Q: What is the target, and where does the antibody sit on it?

A: It is a surface-adhesin protein E-like domain-containing protein from Pseudomonadota. The site spans strands and loops that mix hydrophobic and charged side chains. All structures and outcomes here are computed predictions, untested by experiment.

Q: The target sequence is: MNKLITVILGLLLSSACYASGNWVKIMENEDAVLFLDKDSITQTQVEHVKRAELIFNNKKNAYSTVTVYEINCKSKQDHRVKISDYEKADAQGKLLGSQVINEPLEPADQRAVDLICH

The starting Fv is: VH: QVQLVQSGAEVKKPGSSVKVSCKASGGTFSKYAYSWVRQAPGQGLEWMGGIIPIDGTANYAQKFQGRVTITADESTSTAYMELSSLRSEDTAVYYCARDLTKYGKYNPEPFIGLDIWGQGTTVTVSS VL: QSALTQPASVSASPGQSITISCTGTSSNIRLYGLVSWYQQHPGKAPKLLIFDVSKRPSGVSHRFSGSKSGNTASLTISGLQAEDEADYYCSSYAYLNRLVFGTGTKVTVL

Predicted structure:
């Protein structure tokens, strides 16, 4: 393998794939796929409460929705706090807008607990 | 069977307000998206705004921003649309409609298909 | 929000196929959009025919089909029947829980 091919692969991994690429598939069906961005997981100032971003892609559409989740790792409840719509799949292209939302806490999916709450 | 039943026809004077109700029966209310759509005589459908009752946050078409208020009462399974500063061009049939998808963290795309419609409420604005 | 552009009218004889176009005036369909289609008979509330570009709700005839390419969505009615005479509207998700409707198409069965 020549040095040019290695350099191109390295640049693609470091600039494009890494910026969007540490995602874990939470769910997929014939219509859509939902990812958790593992690099988005942060501890909030509220004890036991972590924040993470999930990326929703519709398979028949070019746009995507990113939602910000807060999960209480003790009570195992979560809610969405913000949505953002992007022009393209994988949270790419122009940000079309964002909206803070006021969803009550509900039981978290065990997959999300396992991935976020270690 | 899920149904949306709207309040009765109204006759209003210019400058007044109207509040139309939309009661959902036969199913879960709070996690579905509800839209308000109007149709002036001989004209097409026009989306006014919508709400997801469990979230409580309403969204409005730019044309109606500042004049329309959409609310929901989970205890009565009823959505409301209030239009203020009425003009003659607000004469229309006003529909409420429910999106087919149950809104949630794993399906965050409400408003992809309005499958259940109310019977419509005729609002006439005349001097 | 801008309306989606549809032809004002389309007509054909029974048994023929027709196609109704729906084009974003501000590229809404291309940028944002899952597309739905509605049928409305005079004096009646609209009825959902197609959602998610091409899916039919339970009870909707396979004679109705939908597709999307670039900035244009299409509704095709095959085997046209007298009861298909109605007004037809497309709708698209714009962004942040907002919808836009098309201008509407009157279908006449000759």
């Amino acid at each position: 393998m020549n040095k040019l091919i290695t350099v191109i692969l390295g640049l693609l991994l470091s600039s494009a794939c890494y910026a969007s690429g540490n995602w874990v598939k939470i769910m997929e069906n014939e219509d859509a796929v939902l990812f958790l961005d593992k690099d988005s997981i942060t501890q909030t100032q509220v004890e036991h409460v972590k924040r993470a971003e999930l990326i929703f892609n519709n398979k028949k559409n070019a746009y995507s929705t990113v939602t910000v989740y807060e999960i209480n790792c003790k009570s195992k409840q979560d809610h969405r706090v913000k949505i953002s719509d992007y022009e393209k799949a994988d949270a790419q292209g122009k940000l079309l807008g964002s909206q803070v939302i006021n969803e009550p806490l509900e039981p978290a999916d065990q997959r999300a607990v396992d991935l976020i709450c270690h | 069977q899920v149904q949306l039943v709207q309040s009765g026809a109204e006759v209003k004077k210019p400058g007044s307000s109207v509040k139309v109700s939309c009661k959902a029966s036969g199913g879960t209310f709070s996690k579905y998206a509800y839209s308000w759509v109007r149709q002036a005589p001989g004209q097409g459908l026009e989306w006014m705004g919508g709400i997801i009752p469990i979230d409580g946050t309403a969204n409005y078409a730019q044309k109606f921003q500042g004049r329309v208020t959409i609310t929901a009462d989970e205890s009565t399974s009823t959505a409301y649309m209030e239009l203020s500063s009425l003009r003659s061009e607000d004469t229309a049939v006003y529909y409420c409609a429910r999106d087919l998808t149950k809104y949630g963290k794993y399906n965050p795309e409400p408003f992809i298909g309005l499958d259940i419609w109310g019977q419509g409420t005729t609002v006439t604005v005349s001097s | 929000q801008s309306a989606l552009t549809q032809p004002a009218s389309v007509s054909a004889s029974p048994g023929q196929s027709i196609t109704i176009s729906c084009t974003g005036t501000s590229s809404n369909i291309r940028l944002y959009g899952l597309v739905s289609w509605y049928q409305q008979h005079p004096g009646k509330a609209p009825k959902l025919l197609i959602f998610d570009v091409s899916k039919r709700p339970s009870g909707v005839s396979h004679r109705f089909s939908g597709s999307k390419s670039g900035n244009t969505a299409s509704l095709t009615i095959s085997g046209l029947q007298a009861e298909d005479e109605a007004d037809y509207y497309c709708s698209s998700y714009a962004y942040l829980n907002r919808l836009v409707f098309g201008t509407g198409t009157k279908v006449t069965v000759l």

HC and LC mark its heavy and light chains, each numbered sequentially. The reference is the best design so far. How does HC p.Tyr103Leu + HC p.Tyr106Lys bind compared with it?

A: In CDR-H3, Tyr103 rests against target Arg80, and Tyr106 against target Met27, Leu34 and Asp109. The variant is predicted to bind far more weakly. No reliable pose emerges, and either lost ring could be responsible.

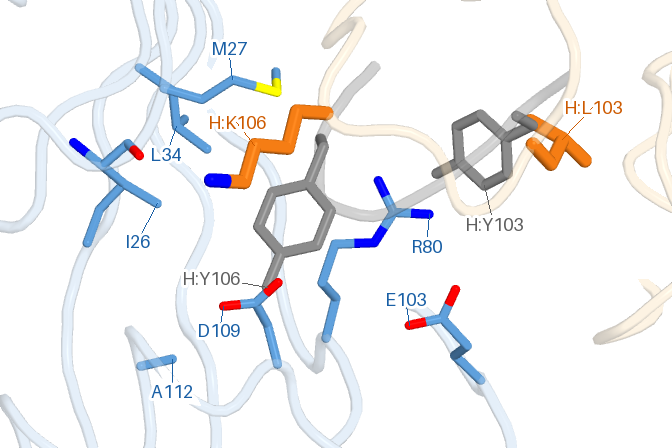
HC p.Tyr103Leu + HC p.Tyr106Lys is overlaid on the reference pose, with old side chains gray, new ones orange, and target residues, including Met27, Leu34 and Arg80, blue. Throughout, dashed lines are the polar contacts of just the one model drawn; some don't hold up in repeat predictions, and the text doesn't count them.

Q: Would HC p.Tyr106Phe + LC p.Leu96Tyr be preferred?

A: This pairs the Tyr106 position with Leu96 of CDR-L3, which touches target Ile83, Asp85 and Gly97 through Gln99, its backbone hydrogen-bonding to Asp85. The reference is predicted to bind much better. Placement becomes uncertain, perhaps through the missing hydroxyl or the bulkier LC residue.

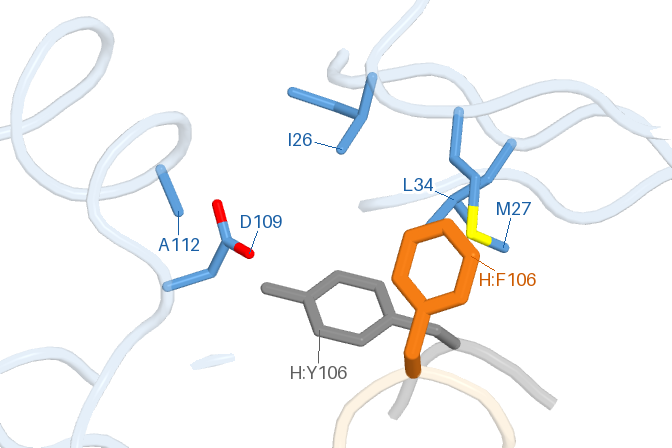
HC p.Tyr106Phe is overlaid near target Met27, Leu34 and Asp109.

Q: Up, down or flat after HC p.Ala58Ser + LC p.Leu34Ser?

A: Ala58 in CDR-H2 grazes target Gln99, and Leu34 in CDR-L1 grazes target Asn58 and Tyr63. Predicted binding is sharply down, with no dependable pose. Such faint contacts don't explain the loss.

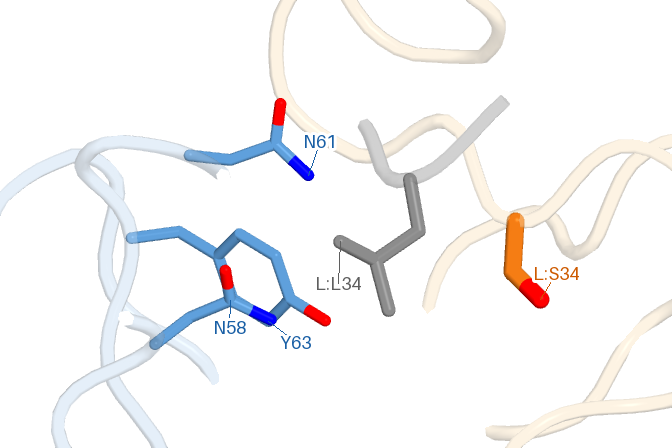
LC p.Leu34Ser appears with target Asn58, Asn61 and Tyr63.

Q: Judge HC p.Tyr103Phe: does binding drop, climb or hold?

A: This is the tyrosine against target Arg80. Predicted binding drops, and the pose is uncertain. Only the hydroxyl is removed, suggesting that the ring alone is insufficient.

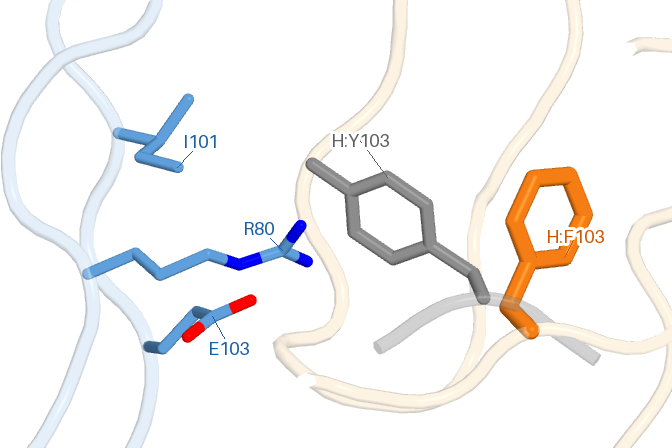
HC p.Tyr103Phe appears with target Arg80, Ile101 and Glu103.

Q: Does HC p.Tyr106Val + LC p.Gly33Gln favor binding or disfavor it?

A: Tyr106 covers target Met27 and Leu34, while Gly33 in CDR-L1 brushes target Asn61. The prediction strongly disfavors the pair and gives no settled pose. Valine may be too short, or glutamine may crowd its loop.

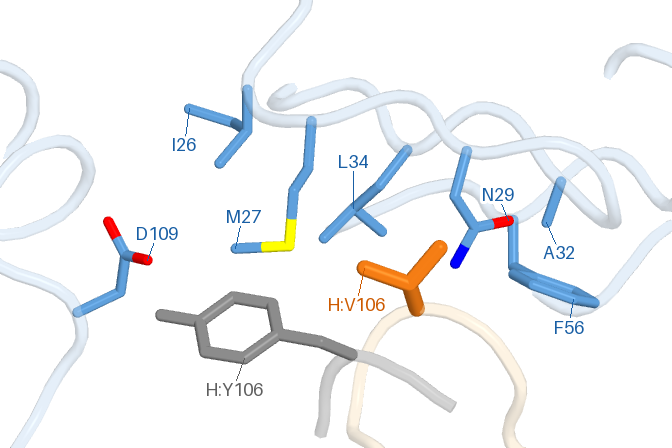
HC p.Tyr106Val appears with target Met27, Leu34 and Phe56.

Q: How does HC p.Lys31Asn compare with the reference?

A: Lys31 in CDR-H1 forms a salt bridge with target Glu106. Modelled binding is much weaker. The lost positive charge may matter, though there is no trustworthy pose to confirm that.

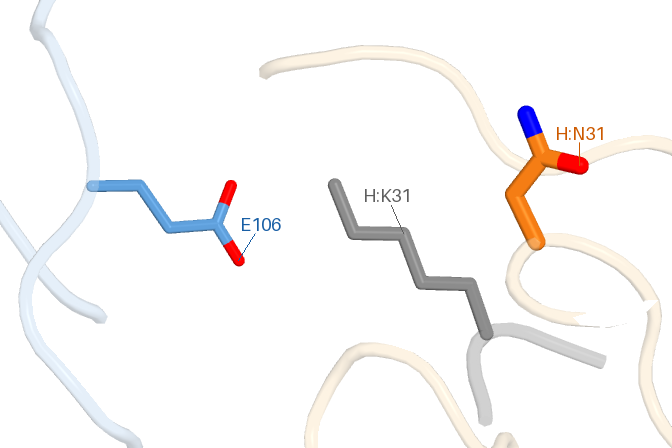
HC p.Lys31Asn appears with target Glu106.

Q: Would HC p.Tyr106Ser + LC p.Asp52Ser be preferred?

A: Tyr106 lies on its hydrophobic patch, and Asp52 in CDR-L2 sits near the like-charged target Asp31. The reference is expected to bind far better. The variant has no clear placement; losing the ring may outweigh any relief from repulsion.

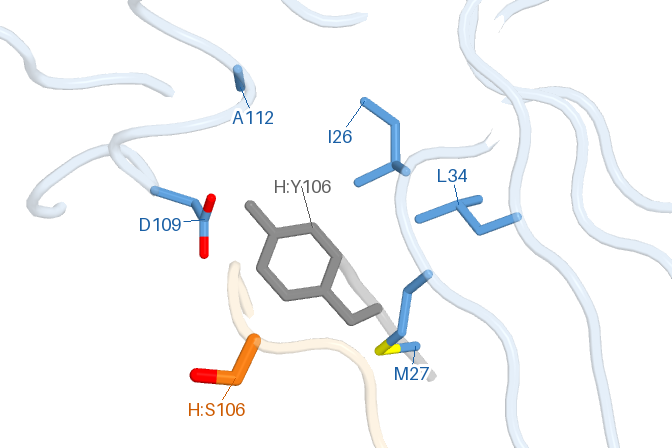
HC p.Tyr106Ser is overlaid near target Met27, Leu34 and Asp109.

Q: Up, down or flat after HC p.Thr57Ala + HC p.Tyr106Ser?

A: The same tyrosine swap now accompanies one at Thr57 in CDR-H2, which skims target Gln99 and Val100. Computed binding is far down, with the pose unresolved. The shared serine is the likelier cause, though it isn't isolated.

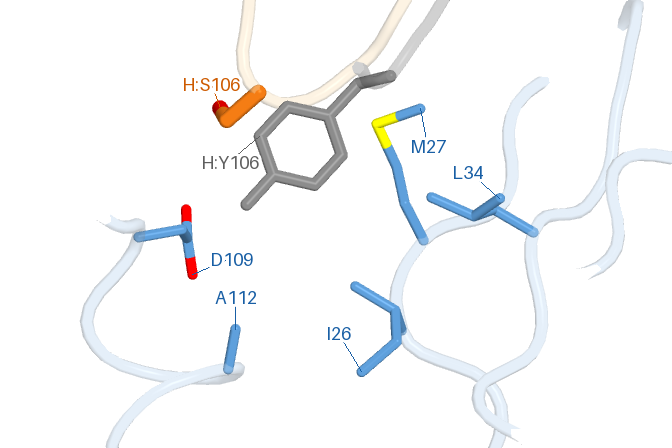
HC p.Tyr106Ser is overlaid near target Met27, Leu34 and Ala112.

Q: Judge HC p.Glu109Phe + LC p.Leu34Tyr: what happens to binding?

A: Glu109 in CDR-H3 touches target Phe56 and hydrogen-bonds to target Tyr63, which LC Leu34 only grazes. Predicted binding drops. Phe109 instead meets target Asp31 and Ala32, while Tyr34 hydrogen-bonds to target Asn58 and Tyr63. The phenylalanine may cost more than those bonds repay.

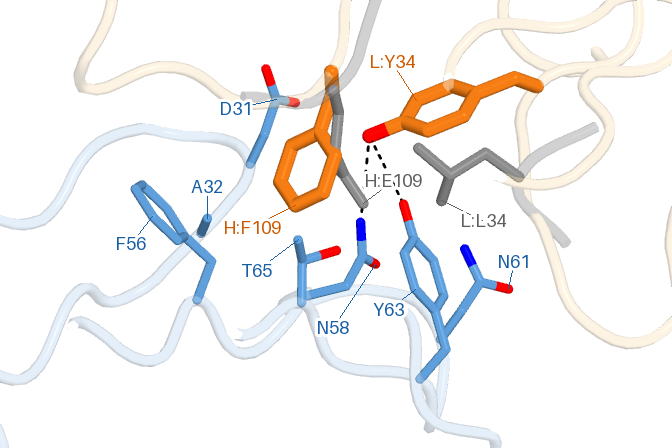
HC p.Glu109Phe + LC p.Leu34Tyr appears with target Asp31, Phe56, Asn58 and Tyr63.

Q: Does HC p.Ile54Pro + HC p.Tyr106Arg favor binding or disfavor it?

A: Ile54 in CDR-H2 leans on target Pro104, and Tyr106 on target Met27 and Leu34. The prediction heavily disfavors it, leaving no credible pose. Proline may distort the loop, or arginine may suit the hydrophobic patch poorly.

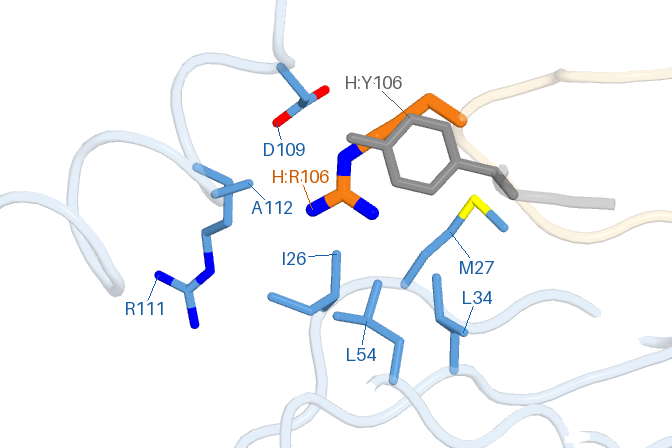
HC p.Tyr106Arg is overlaid near target Met27, Leu34 and Arg111.

Q: How does LC p.Ser54Trp bind compared with the reference?

A: Ser54 in CDR-L2 only just reaches target Lys60. Predicted binding is far weaker, without a reliable pose. Tryptophan may be too bulky for this edge.

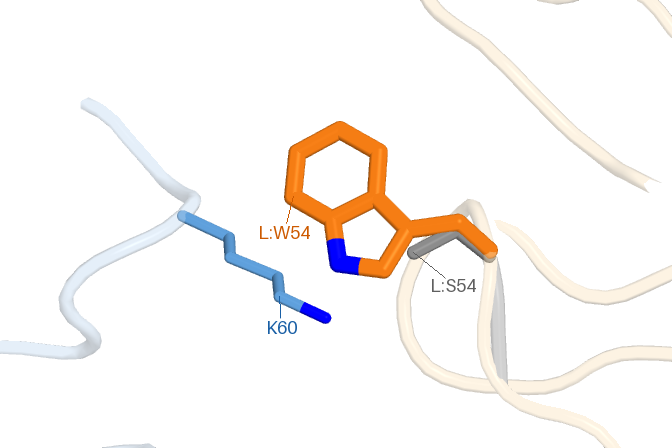
LC p.Ser54Trp is overlaid near target Lys60.

Q: Would HC p.Lys105Met + LC p.Tyr95Trp be preferred?

A: Lys105 in CDR-H3 forms a salt bridge with target Asp78, touches Arg80, and hydrogen-bonds to Tyr69 and the Pro107 backbone. Tyr95 in CDR-L3 contacts target Leu96. The reference, still the starting design, is predicted to bind much better. Placement is uncertain; methionine cannot keep the bridge, but tryptophan could also contribute.

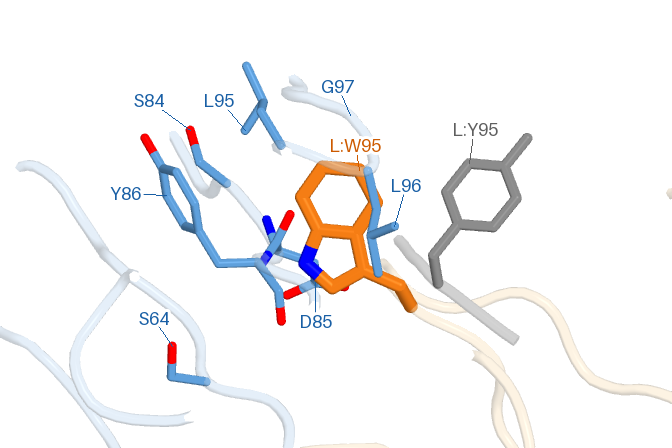
LC p.Tyr95Trp is overlaid near target Asp85, Leu96 and Gly97.

Q: Up, down or flat after HC p.Gly104Asp?

A: Gly104 in CDR-H3 has no lasting target contact. Predicted binding is up, making this the reference. Aspartate has no lasting contact either, but HC Tyr103 gains a hydrogen bond to target Glu103, suggesting an indirect effect on the loop.

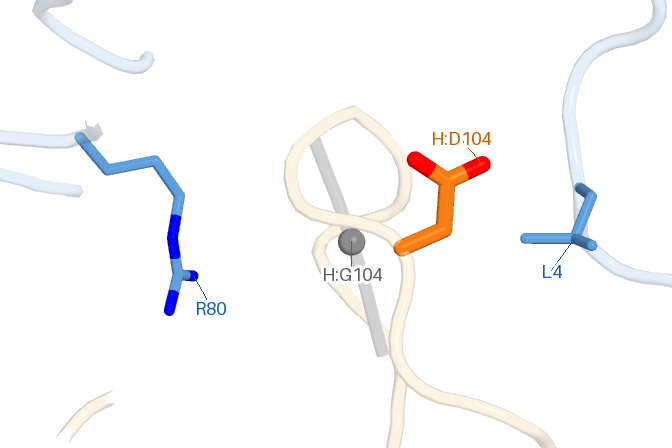
HC p.Gly104Asp appears with target Leu4 and Arg80.

Q: Judge HC p.Asp104Gln: does binding drop, climb or hold?

A: That aspartate holds no target residue steadily. Predicted binding drops, so Asp104 stays. Glutamine is equally detached, but its neighbors shift: HC Lys105 loses contacts with target Arg80 and the Asp78 backbone while gaining Tyr69, and HC Tyr106 trades target Leu34 for Ala112. Negative charge may help position the loop.

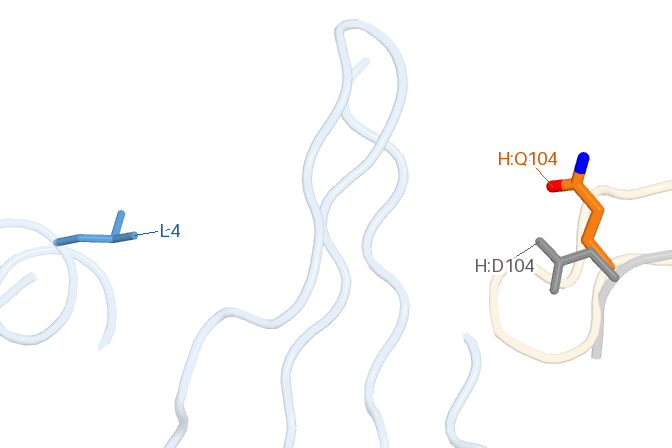
HC p.Asp104Gln appears with target Leu4.

Q: Does HC p.Asp55Glu + LC p.Leu34Tyr favor binding or disfavor it?

A: Asp55 in CDR-H2 now pairs with target Arg80, near the like-charged Glu103, and LC Leu34 brushes target Tyr63. The prediction favors it, and both swaps join the reference. Glu55 keeps the salt bridge, touches target Ile101 and makes a backbone hydrogen bond with Asn102. Tyr34 lies against target Tyr63, hydrogen-bonding to it and Asn58. Longer reach may help at either position.

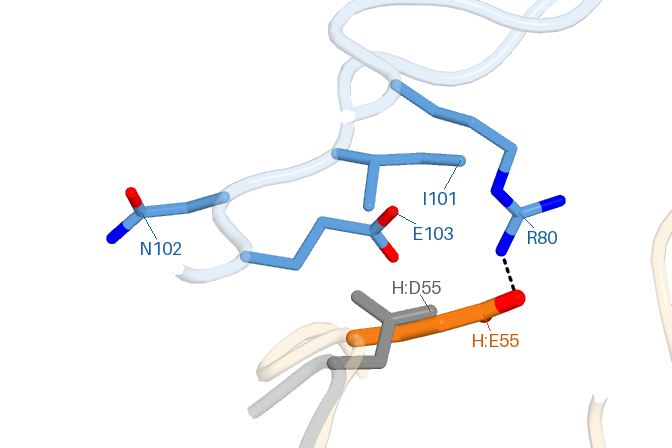
HC p.Asp55Glu appears with target Arg80, Ile101, Asn102 and Glu103.

Q: How does HC p.Asp104Glu + HC p.Glu109Asn compare in this round?

A: Neither old residue steadily contacts the target in this reference. The variant is predicted to bind more tightly and is kept. The new residues also lack steady contacts, but HC Thr57 gains packing against target Ile101 and a hydrogen bond to Glu103. Meanwhile HC Lys31 loses its salt bridge, and HC Ile54 and Glu55 lose packing. These mixed changes don't clearly explain the gain.

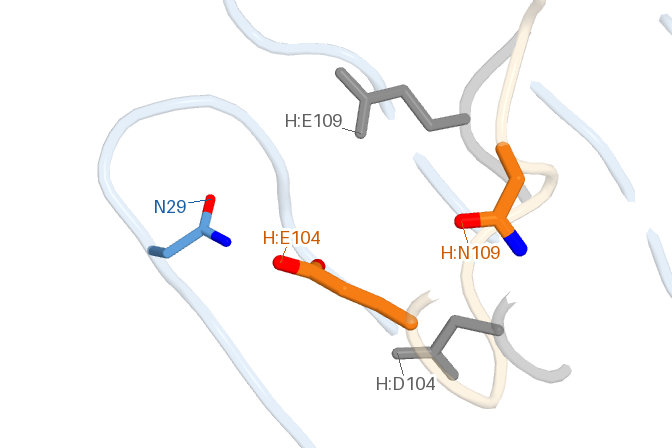
HC p.Asp104Glu + HC p.Glu109Asn appears with target Asn29.

Q: Which design is best overall?

A: It carries HC p.Asp55Glu + HC p.Gly104Glu + HC p.Glu109Asn + LC p.Leu34Tyr, and is predicted to bind far better than the start, with a confidently modelled interface.

Its sequence is: VH: QVQLVQSGAEVKKPGSSVKVSCKASGGTFSKYAYSWVRQAPGQGLEWMGGIIPIEGTANYAQKFQGRVTITADESTSTAYMELSSLRSEDTAVYYCARDLTKYEKYNPNPFIGLDIWGQGTTVTVSS VL: QSALTQPASVSASPGQSITISCTGTSSNIRLYGYVSWYQQHPGKAPKLLIFDVSKRPSGVSHRFSGSKSGNTASLTISGLQAEDEADYYCSSYAYLNRLVFGTGTKVTVL

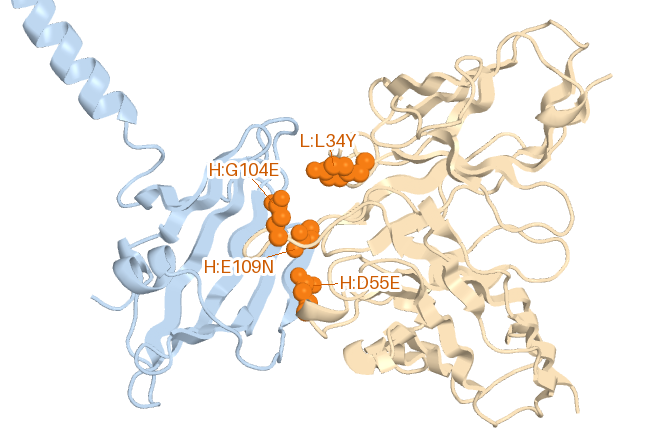
The whole complex shows the target pale blue, the binder pale orange and the changed side chains as orange spheres.

Q: What does this target want from a binder?

A: The predictions favor a CDR-H3 with Tyr106 on target Met27, Leu34 and Leu54, a positive Lys105 pairing with target Asp78 and Glu106, and a hydroxyl-bearing Tyr103. Every Tyr106 replacement fares badly, though always alongside another swap. An acidic residue at HC 104 seems to help indirectly.

Around that core, they favor an acidic HC 55 facing target Arg80, a hydrogen-bonding aromatic at LC 34 beside target Asn58 and Tyr63, and LC Tyr95 and Leu96 packed around target Asp85 and Gly97. HC Glu55, HC Asn109 and LC Tyr34 are supported only in combinations.

They disfavor stripping the CDR-H3 tyrosines, asparagine at HC 31, tryptophan at LC 54 and, less certainly, phenylalanine at HC 109.